Client: The target is a DUF3316 domain-containing protein from an unclassified Vibrio: MKTLLTIAMTGLVLSTSVFAGTSLLKSETEFRSEGYATQDQAYEAGFDIADELKAASNSQLKFQLPTTLNGQIQKVAIEEVEVSLEEFSAQRGEVQYRAIVDVDYSYTVKESNNS

The starting nanobody, numbered sequentially: QVQLQESGGGLVQAGGSLRLSCAASGTTLILASKGWYRQAPGKEREFVATIGIGGKTDYADSVKGRFTISRDNAKNTVYLQMNSLKPEDTAVYYCAVELNYRGGYTYWGQGTQVTVSS

Structure prediction before any mutation:
């Protein structure tokens, strides 16, 4: 059983707030926990992931979160984190739960307006 | 770039213990699945242990009860405590890290030799 699947789904909303050659971009992604036998276990894992994101430094966020390929990423900020559960089964008669951690974030880019 | 460095390997007598460490250089990897694999001469690389993003662990049957995987996210390090070592545990041990934002790509360390003498 492969419990290490991590799926990121990214949406990009471009903000054209131009200030000193800096653009503000908004995006979203999600992280998925392993499967757990109970909903309480899955929620606990999901909120542990959320806590790690909220405690992460700017350099950790820049490396761990999807961003545009264009420009120099300056700041990354977590805007909102929501934990929900997904019920799934990989084998007949076995039901498991995983946490889905939906992350809304923003970042600033210095490049396309002032390269 | 992600670079992984294993340490803690060496020569040990059967029944002994070793603790392997794997540190990522450059940046801290907080949202990654981490694991240990090993390869003995003339054999295929085999799974040893993993710890997932949420902290759930899994082990190969051959090491259950003897090996313990753990992590220290503040130090960006994953560990493998190996107890009750046997000559058949002799192998090069590799750290592996899987990142979701790079399509689930797996990064590998260079490996550390563990030799268990009888």
């Amino acid at each position: 059983m492969k419990t290490l699947l991590t799926i990121a789904m990214t949406g990009l909303v471009l903000s054209t707030s131009v200030f000193a050659g800096t653009s503000l971009l908004k995006s979203e992604t999600e992280f998925r926990s392993e499967g757990y036998a109970t909903q309480d276990q899955a929620y606990e894992a999901g909120f542990d992931i959320a806590d790690e994101l909220k405690a992460a430094s700017n350099s950790q966020l820049k490396f761990q979160l999807p961003t545009t390929l264009n420009g120099q990423i300056q700041k990354v900020a977590i805007e909102e984190v929501e934990v929900s559960l997904e019920e799934f089964s990989a084998q007949r008669g076995e039901v498991q739960y995983r946490a889905i951690v939906d992350v809304d974030y923003s970042y600033t880019v210095k490049e396309s307006n002032n390269s | 770039q992600v670079q992984l460095q294993e340490s803690g390997g060496g020569l040990v007598q059967a029944g002994g213990s070793l603790r392997l460490s794997c540190a990522a250089s450059g940046t801290t990897l907080i949202l990654a699945s981490k694991g240990w694999y090993r390869q003995a001469p003339g054999k295929e690389r085999e799974f040893v242990a993993t710890i997932g993003i949420g902290g759930k662990t899994d082990y190969a049957d051959s090491v259950k009860g003897r090996f313990t995987i753990s992590r220290d996210n503040a130090k960006n390090t994953v560990y493998l405590q190996m107890n009750s070592l046997k000559p058949e545990d002799t192998a090069v041990y590799y750290c592996a890290v899987e990142l979701n934002y790079r399509g689930g790509y797996t990064y590998w360390g260079q490996g550390t030799q563990v030799t268990v003498s009888s």

Consultant: All structures and effects of sequence changes discussed here are computed predictions, not measurements.

Client: Are the binder swaps Ile53Pro, Asn100Leu and Tyr101Arg together expected to increase affinity?

Consultant: Yes, a large increase is expected. The binder shifts, and in CDR2, Pro53 gives up isoleucine's backbone hydrogen bond to target Glu34 but rests against target Asp48, Ile49 and Glu52. In CDR3, Leu100 keeps asparagine's contact with target Phe31, adds Ile49 and pairs backbones with Arg32. Arg101, like tyrosine, meets target Pro66, but also reaches Phe31 and hydrogen-bonds to Gln64's backbone. Better hydrophobic cover and backbone pairing plausibly help, though no swap can be credited alone. This becomes the working design.

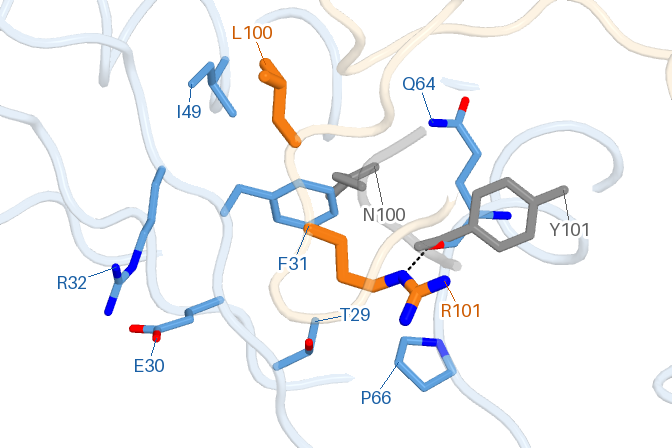
Tyr101Arg and Asn100Leu near target Phe31, Arg32 and Gln64, with the old binder overlaid on the new pose, old side chains gray, new ones orange and target residues blue. The close-ups each come from a single predicted structure, whose polar contacts are dashed; the text follows the consensus of the predictions, so the two can differ.

Client: Should a variant with Pro53Tyr, Arg101Thr and Tyr107Met bind worse than the working design?

Consultant: Yes, it is predicted to bind worse. Tyr53 adds hydrogen bonds to target Asp48 and Glu52, and Met107 sits more firmly on target Phe63 than tyrosine does. But Thr101 loses target Pro66, the pose moves, and binder Leu100 stops pairing with target Arg32. Those losses may outweigh the new bonds.

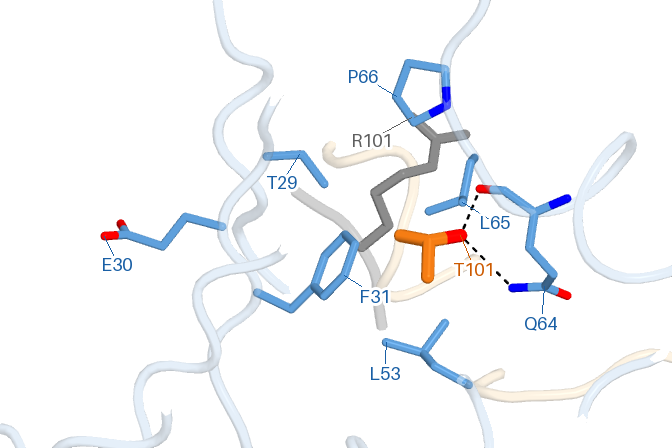
Arg101Thr near target Phe31, Gln64 and Pro66.

Client: Weaker or stronger: the binder with Leu99Pro and Arg101Tyr?

Consultant: Much weaker, by prediction, with no reliable placement on the target. Leu99 only grazes target Gln64, but proline could distort CDR3 just before the backbone pairing. Tyrosine also replaces the arginine that bonds to target Gln64. Either could be responsible.

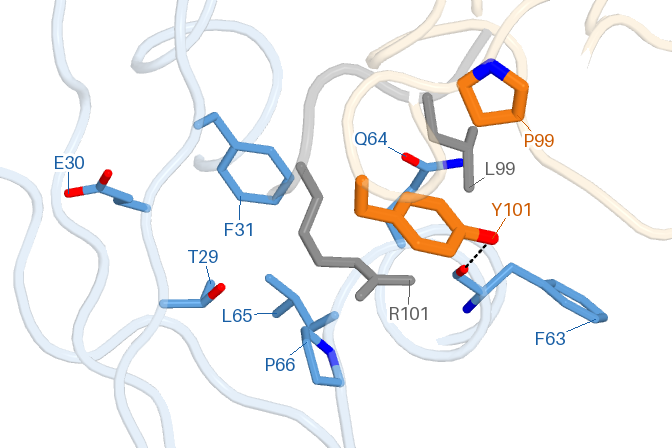
Arg101Tyr and Leu99Pro near target Phe31, Phe63 and Gln64.

Client: What is the expected affinity change for Thr28Ile, in CDR1?

Consultant: A large decrease is expected. Both threonine and isoleucine merely brush target Gln60 and Gln64, so the contacts do not explain it.

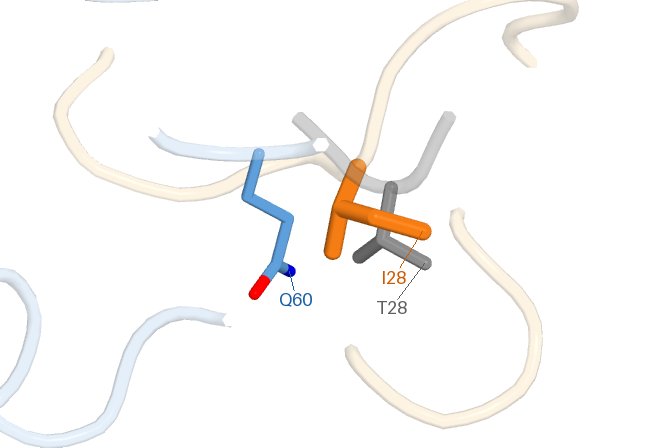
Thr28Ile beside target Gln60.

Client: Quick sanity check on Thr28His with Asp58Asn: gain, loss, or wash?

Consultant: A predicted gain. His28 remains peripheral, skimming target Gln60. In CDR2, Asp58 holds a negative charge near target Glu34, whereas neutral Asn58 hydrogen-bonds to it. Relieved repulsion is the likelier explanation, although the swaps are not separated. Both join the working design.

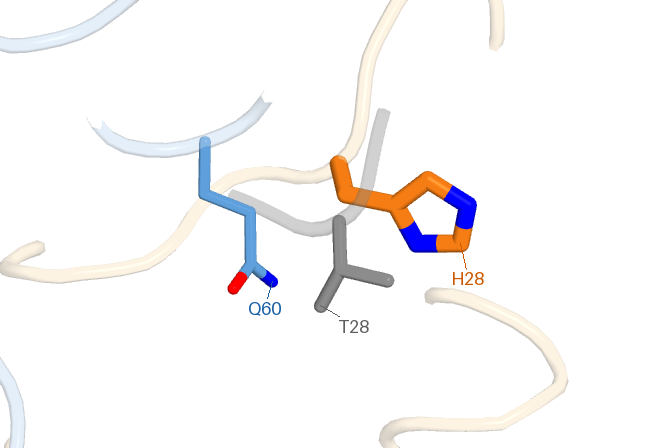
Thr28His beside target Gln60.

Client: Do Lys56Pro and Leu100Phe make the binder stick better?

Consultant: No, predicted binding is far worse, and no dependable pose emerges. Lys56 forms salt bridges with Glu44 and Asp48 on a target helix, which proline cannot do. Phenylalanine may also crowd leucine's place against target Phe31 and Ile49.

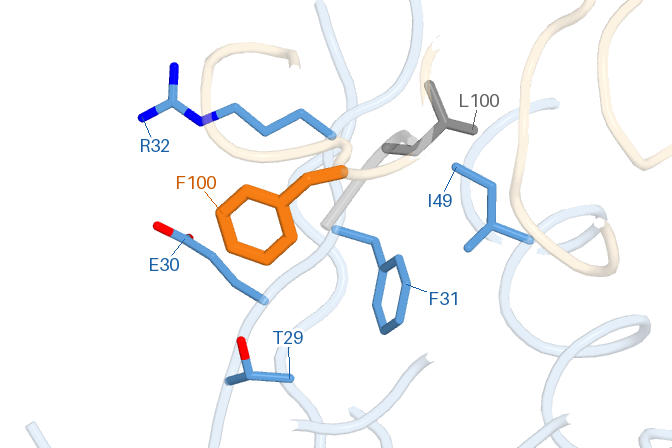
Leu100Phe near target Phe31 and Ile49, with the variant overlaid on the earlier pose.

Client: Are Thr50Ile and Arg102Phe expected to raise affinity?

Consultant: No, a large decrease is expected, and the binding position becomes uncertain. In the working design, Thr50 hydrogen-bonds to target Glu34, while Arg102 pairs backbones and forms a salt bridge with target Glu30. Hydrophobic side chains can satisfy neither carboxylate, which may explain the drop.

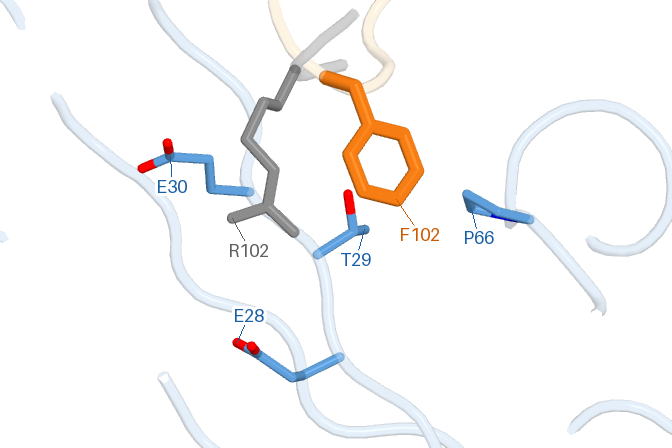
Arg102Phe near target Glu28 and Glu30, with the variant overlaid on the earlier pose.

Client: Should Thr50Ile with Arg101Asn bind worse than the working design?

Consultant: Yes, far worse in the prediction, with no trustworthy pose. The hydroxyl that bonds to target Glu34 is again removed, and asparagine is probably too short to span target Thr29, Phe31 and Pro66 as arginine does. Thr50Ile is common to this variant and the previous one, but is not isolated.

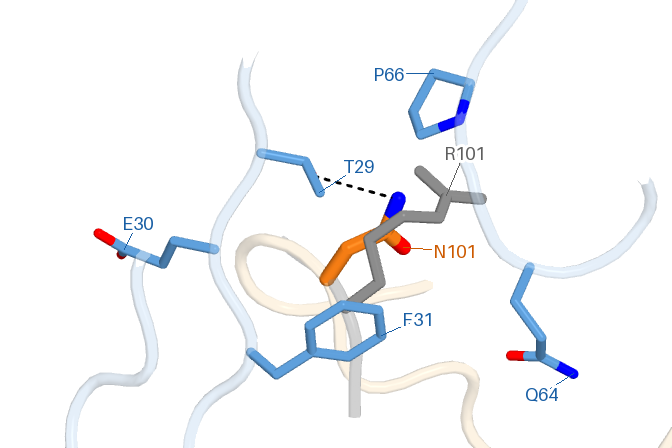
Arg101Asn near target Thr29, Phe31 and Pro66.

Client: Weaker or stronger with Glu98Arg, in CDR3?

Consultant: Stronger, as modelled. Glu98 has no steady contact with the target, whereas Arg98 forms a salt bridge with target Glu34. Binder Val2 loses touch with target Phe63, but offering a positive charge to this acidic loop residue apparently matters more. The working design now carries Arg98.

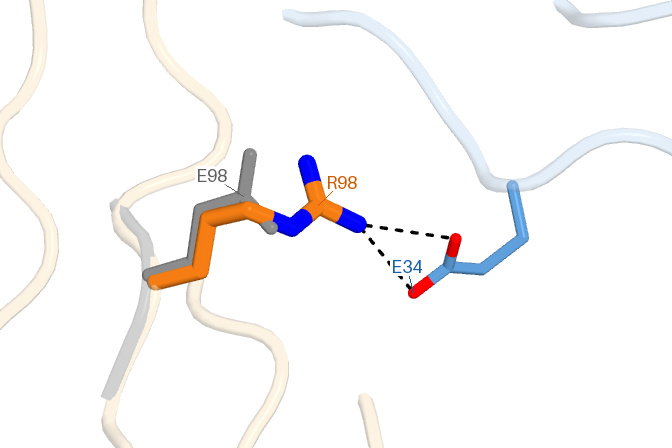
Glu98Arg beside target Glu34.

Client: What affinity change is expected from Leu29Gln, Lys56Thr and Leu100Ile?

Consultant: A large predicted decrease. Ile100 preserves leucine's contacts, including the backbone pairing. However, polar Gln29 leaves target Phe63, and Thr56 trades the salt bridges to target Glu44 and Asp48 for contact with Tyr36. Binder Ile30 and Leu31 also lose backbone hydrogen bonds. The contacts point more toward positions 29 and 56 than toward 100.

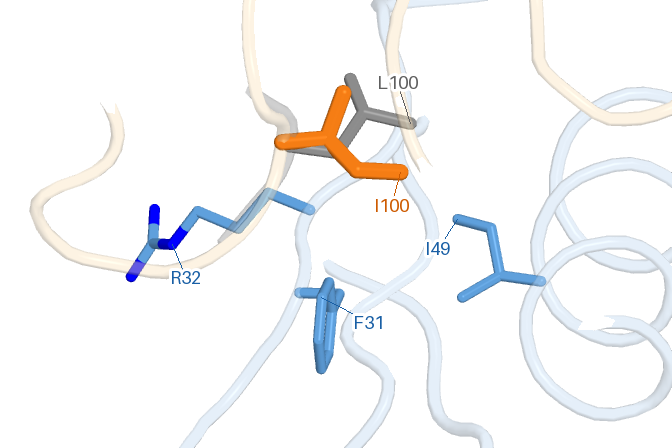
Leu100Ile near target Phe31, Arg32 and Ile49.

Client: Gain, loss, or wash for Leu100Ser, Arg101Asn and Arg102Ser?

Consultant: A heavy predicted loss, with no convincing docking. These CDR3 positions lie along the target strand from Thr29 to Arg32. Short polar replacements would give up both the hydrophobic cover of target Phe31 and the salt bridge to Glu30, though their separate costs are unknown.

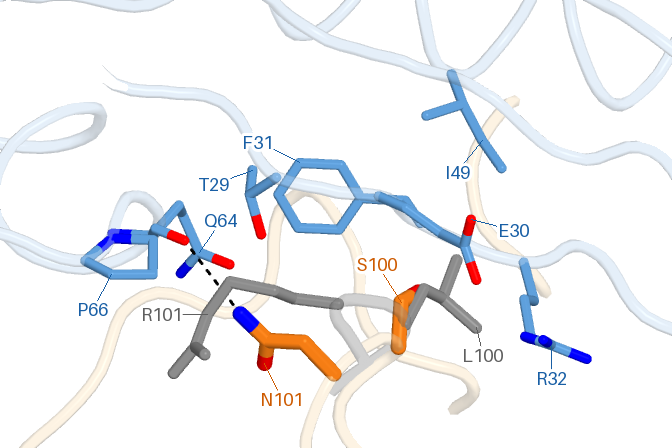
Arg101Asn and Leu100Ser near target Phe31, Arg32 and Pro66.

Client: Does Ser33Ala, in CDR1, make the binder stick better?

Consultant: No, it is predicted to make binding worse. Serine's hydroxyl hydrogen-bonds to target Glu34, while alanine lacks that group and hardly reaches it. As a lone swap, this suggests that even a small donor is useful beside that carboxylate.

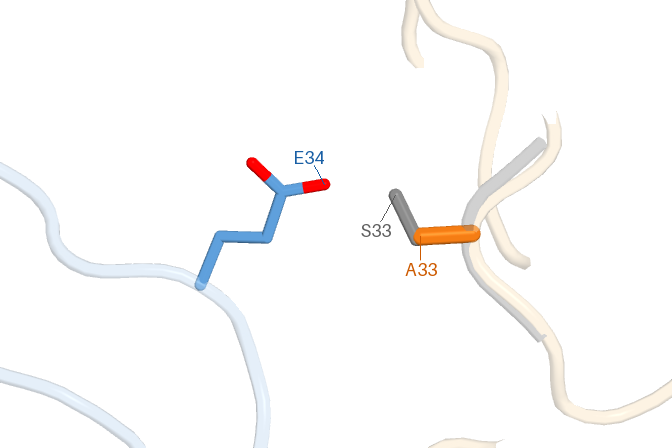
Ser33Ala beside target Glu34.

Client: Is an affinity increase expected from Asn58Gly with Arg98Asn?

Consultant: No, a large decrease is expected, and the complex is no longer modelled with confidence. Asn58 by now only skirts target Glu34 and Tyr36, whereas Arg98 supplies the salt bridge to Glu34. Losing that charge is a plausible cause, though glycine could also loosen CDR2.

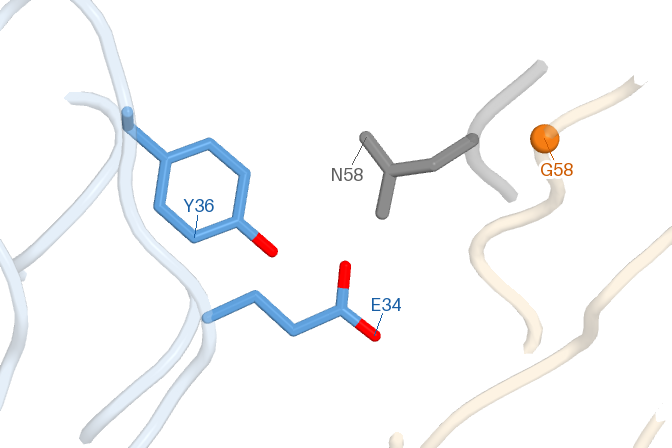
Asn58Gly near target Glu34 and Tyr36.

Client: Should Leu31Tyr with Leu100Tyr bind worse than the working design?

Consultant: Yes, the prediction is far worse, without a credible pose. In CDR1, Leu31 nestles among target Phe31, Ile49, Glu52 and Leu53, and Leu100 shares Phe31 and Ile49 with it. Tyrosines probably bring too much bulk to this largely hydrophobic patch.

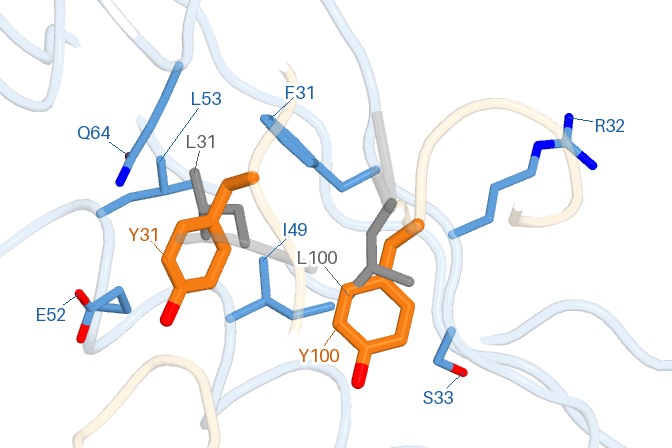
Leu31Tyr and Leu100Tyr near target Phe31, Ile49 and Leu53.

Client: Weaker or stronger with Leu100Phe alone?

Consultant: Predicted to be much weaker, with no settled binding position. Phenylalanine is hydrophobic too, so shape is the likely problem: its rigid ring may not fit against target Phe31 and Ile49 while the backbone pairs with Arg32. This swap could be enough to explain the earlier drop alongside Lys56Pro.

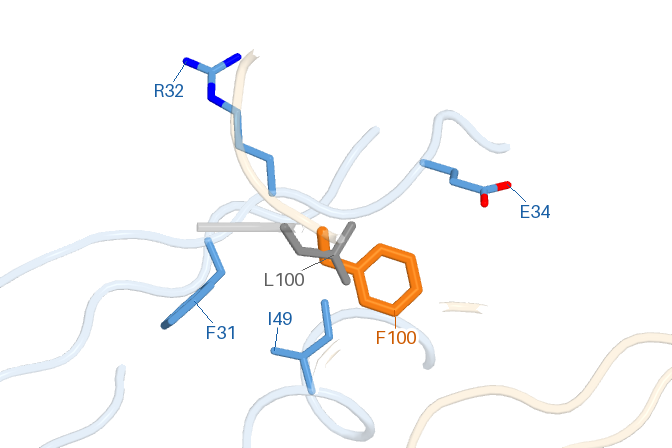
Leu100Phe near target Phe31, Arg32 and Ile49.

Client: What is the expected affinity change for Leu29Tyr?

Consultant: A decrease is expected. Tyrosine still lies against target Phe63, and the neighbouring CDR1 residues gain contacts with target Gln60 and Gln64. But binder Ile30 and Pro53 lose contact with target Glu52, and Leu31 loses its backbone hydrogen bond to it. The larger ring may nudge the loops off that helix.

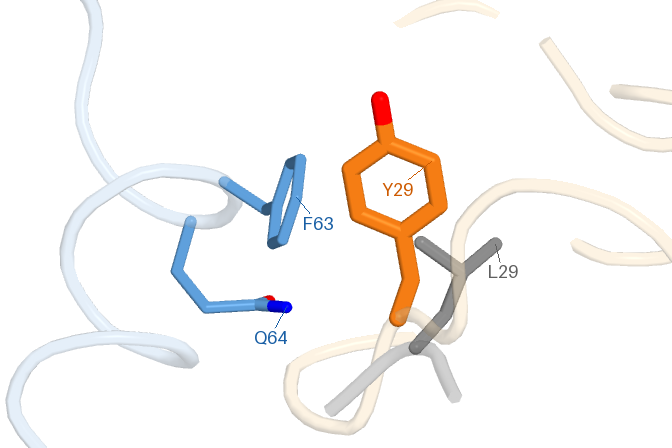
Leu29Tyr near target Phe63 and Gln64.

Client: Quick check on Leu31Lys, Lys56His and Leu100Tyr: gain, loss, or wash?

Consultant: A large loss in the prediction, which offers no firm pose. Lys31 would bring a charge to the patch around target Phe31 and Ile49, and Tyr100 another ring. His56, shorter and mostly neutral, is unlikely to keep the salt bridges to target Glu44 and Asp48. Any of these could contribute.

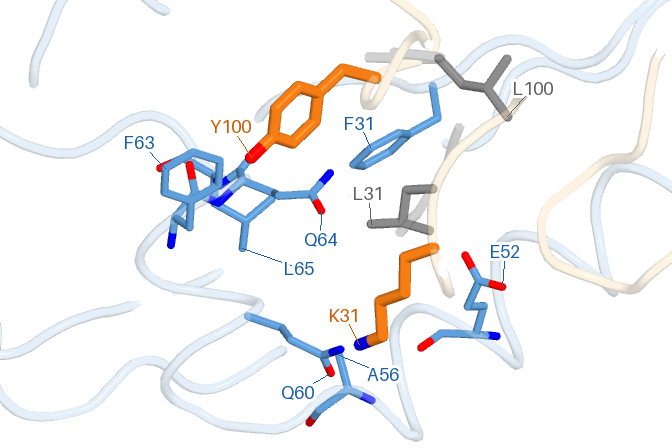
Leu100Tyr and Leu31Lys with target Phe31, Glu52 and Gln64, the variant overlaid on the earlier pose.

Client: Do Gly54Asp and Arg101Tyr make the binder stick better?

Consultant: No, modelled binding is much worse, and the pose is unreliable. Gly54 sits at the edge of target Asp48 and Glu52, where an aspartate would probably be repelled. Tyrosine may also fail to reproduce arginine's hydrogen bond to target Gln64. The effects cannot be separated.

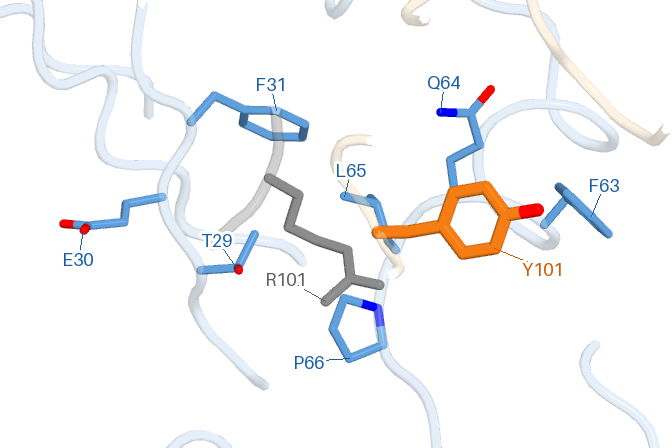
Arg101Tyr near target Phe31, Gln64 and Pro66, with the variant overlaid on the earlier pose.

Client: Are Leu31Thr and Pro53Tyr expected to increase affinity?

Consultant: No, a large decrease is expected, with no clear docking. Threonine would cover less of target Phe31, Ile49 and Leu53, while tyrosine replaces the compact proline against target Asp48, Ile49 and Glu52. An earlier variant with Tyr53 does dock, which casts some suspicion on Thr31, but its other residues differ.

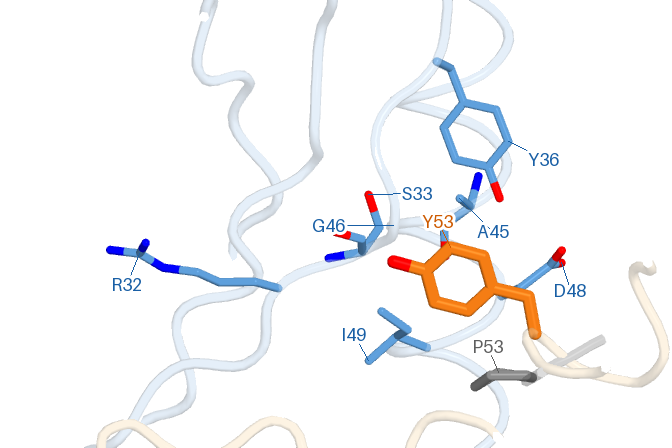
Pro53Tyr near target Ala45, Asp48 and Ile49, with the variant overlaid on the earlier pose.

Client: Which design comes out best overall?

Consultant: The working design with Thr28His, Ile53Pro, Asp58Asn, Glu98Arg, Asn100Leu and Tyr101Arg. Its interface is confidently modelled, and it is predicted to bind far better than the starting nanobody.

Its sequence is: QVQLQESGGGLVQAGGSLRLSCAASGTHLILASKGWYRQAPGKEREFVATIGPGGKTNYADSVKGRFTISRDNAKNTVYLQMNSLKPEDTAVYYCAVRLLRRGGYTYWGQGTQVTVSS

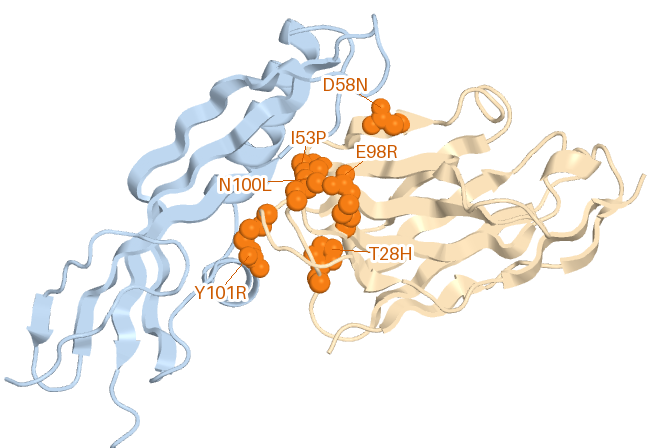
The whole final complex, with the target pale blue, the binder pale orange and side chains that differ from the start as orange spheres.

Client: What does this target want from a binder?

Consultant: The predictions favor an aliphatic centre with positive charges and hydrogen-bond donors around it. Binder Leu31 and Leu100 cover target Phe31 and Ile49, with compact Pro53 alongside and Leu29 on target Phe63. CDR3 pairs its backbone with the target strand through positions 100 and 102, while the long Arg101 reaches target Pro66 and Gln64's backbone.

Around that centre, the target is acidic. Its Glu34 is met by binder Arg98 and Ser33, its Glu44 and Asp48 by Lys56, and its Glu30 by Arg102.

Single swaps argue against phenylalanine at binder position 100, tyrosine at 29, alanine at 33, glutamate rather than arginine at 98 and, for unclear reasons, isoleucine at 28. Combined swaps suggest, less firmly, avoiding acids at 54 and 58, bulky or polar replacements for Leu31, and the loss of Thr50, Lys56, Arg101 or Arg102.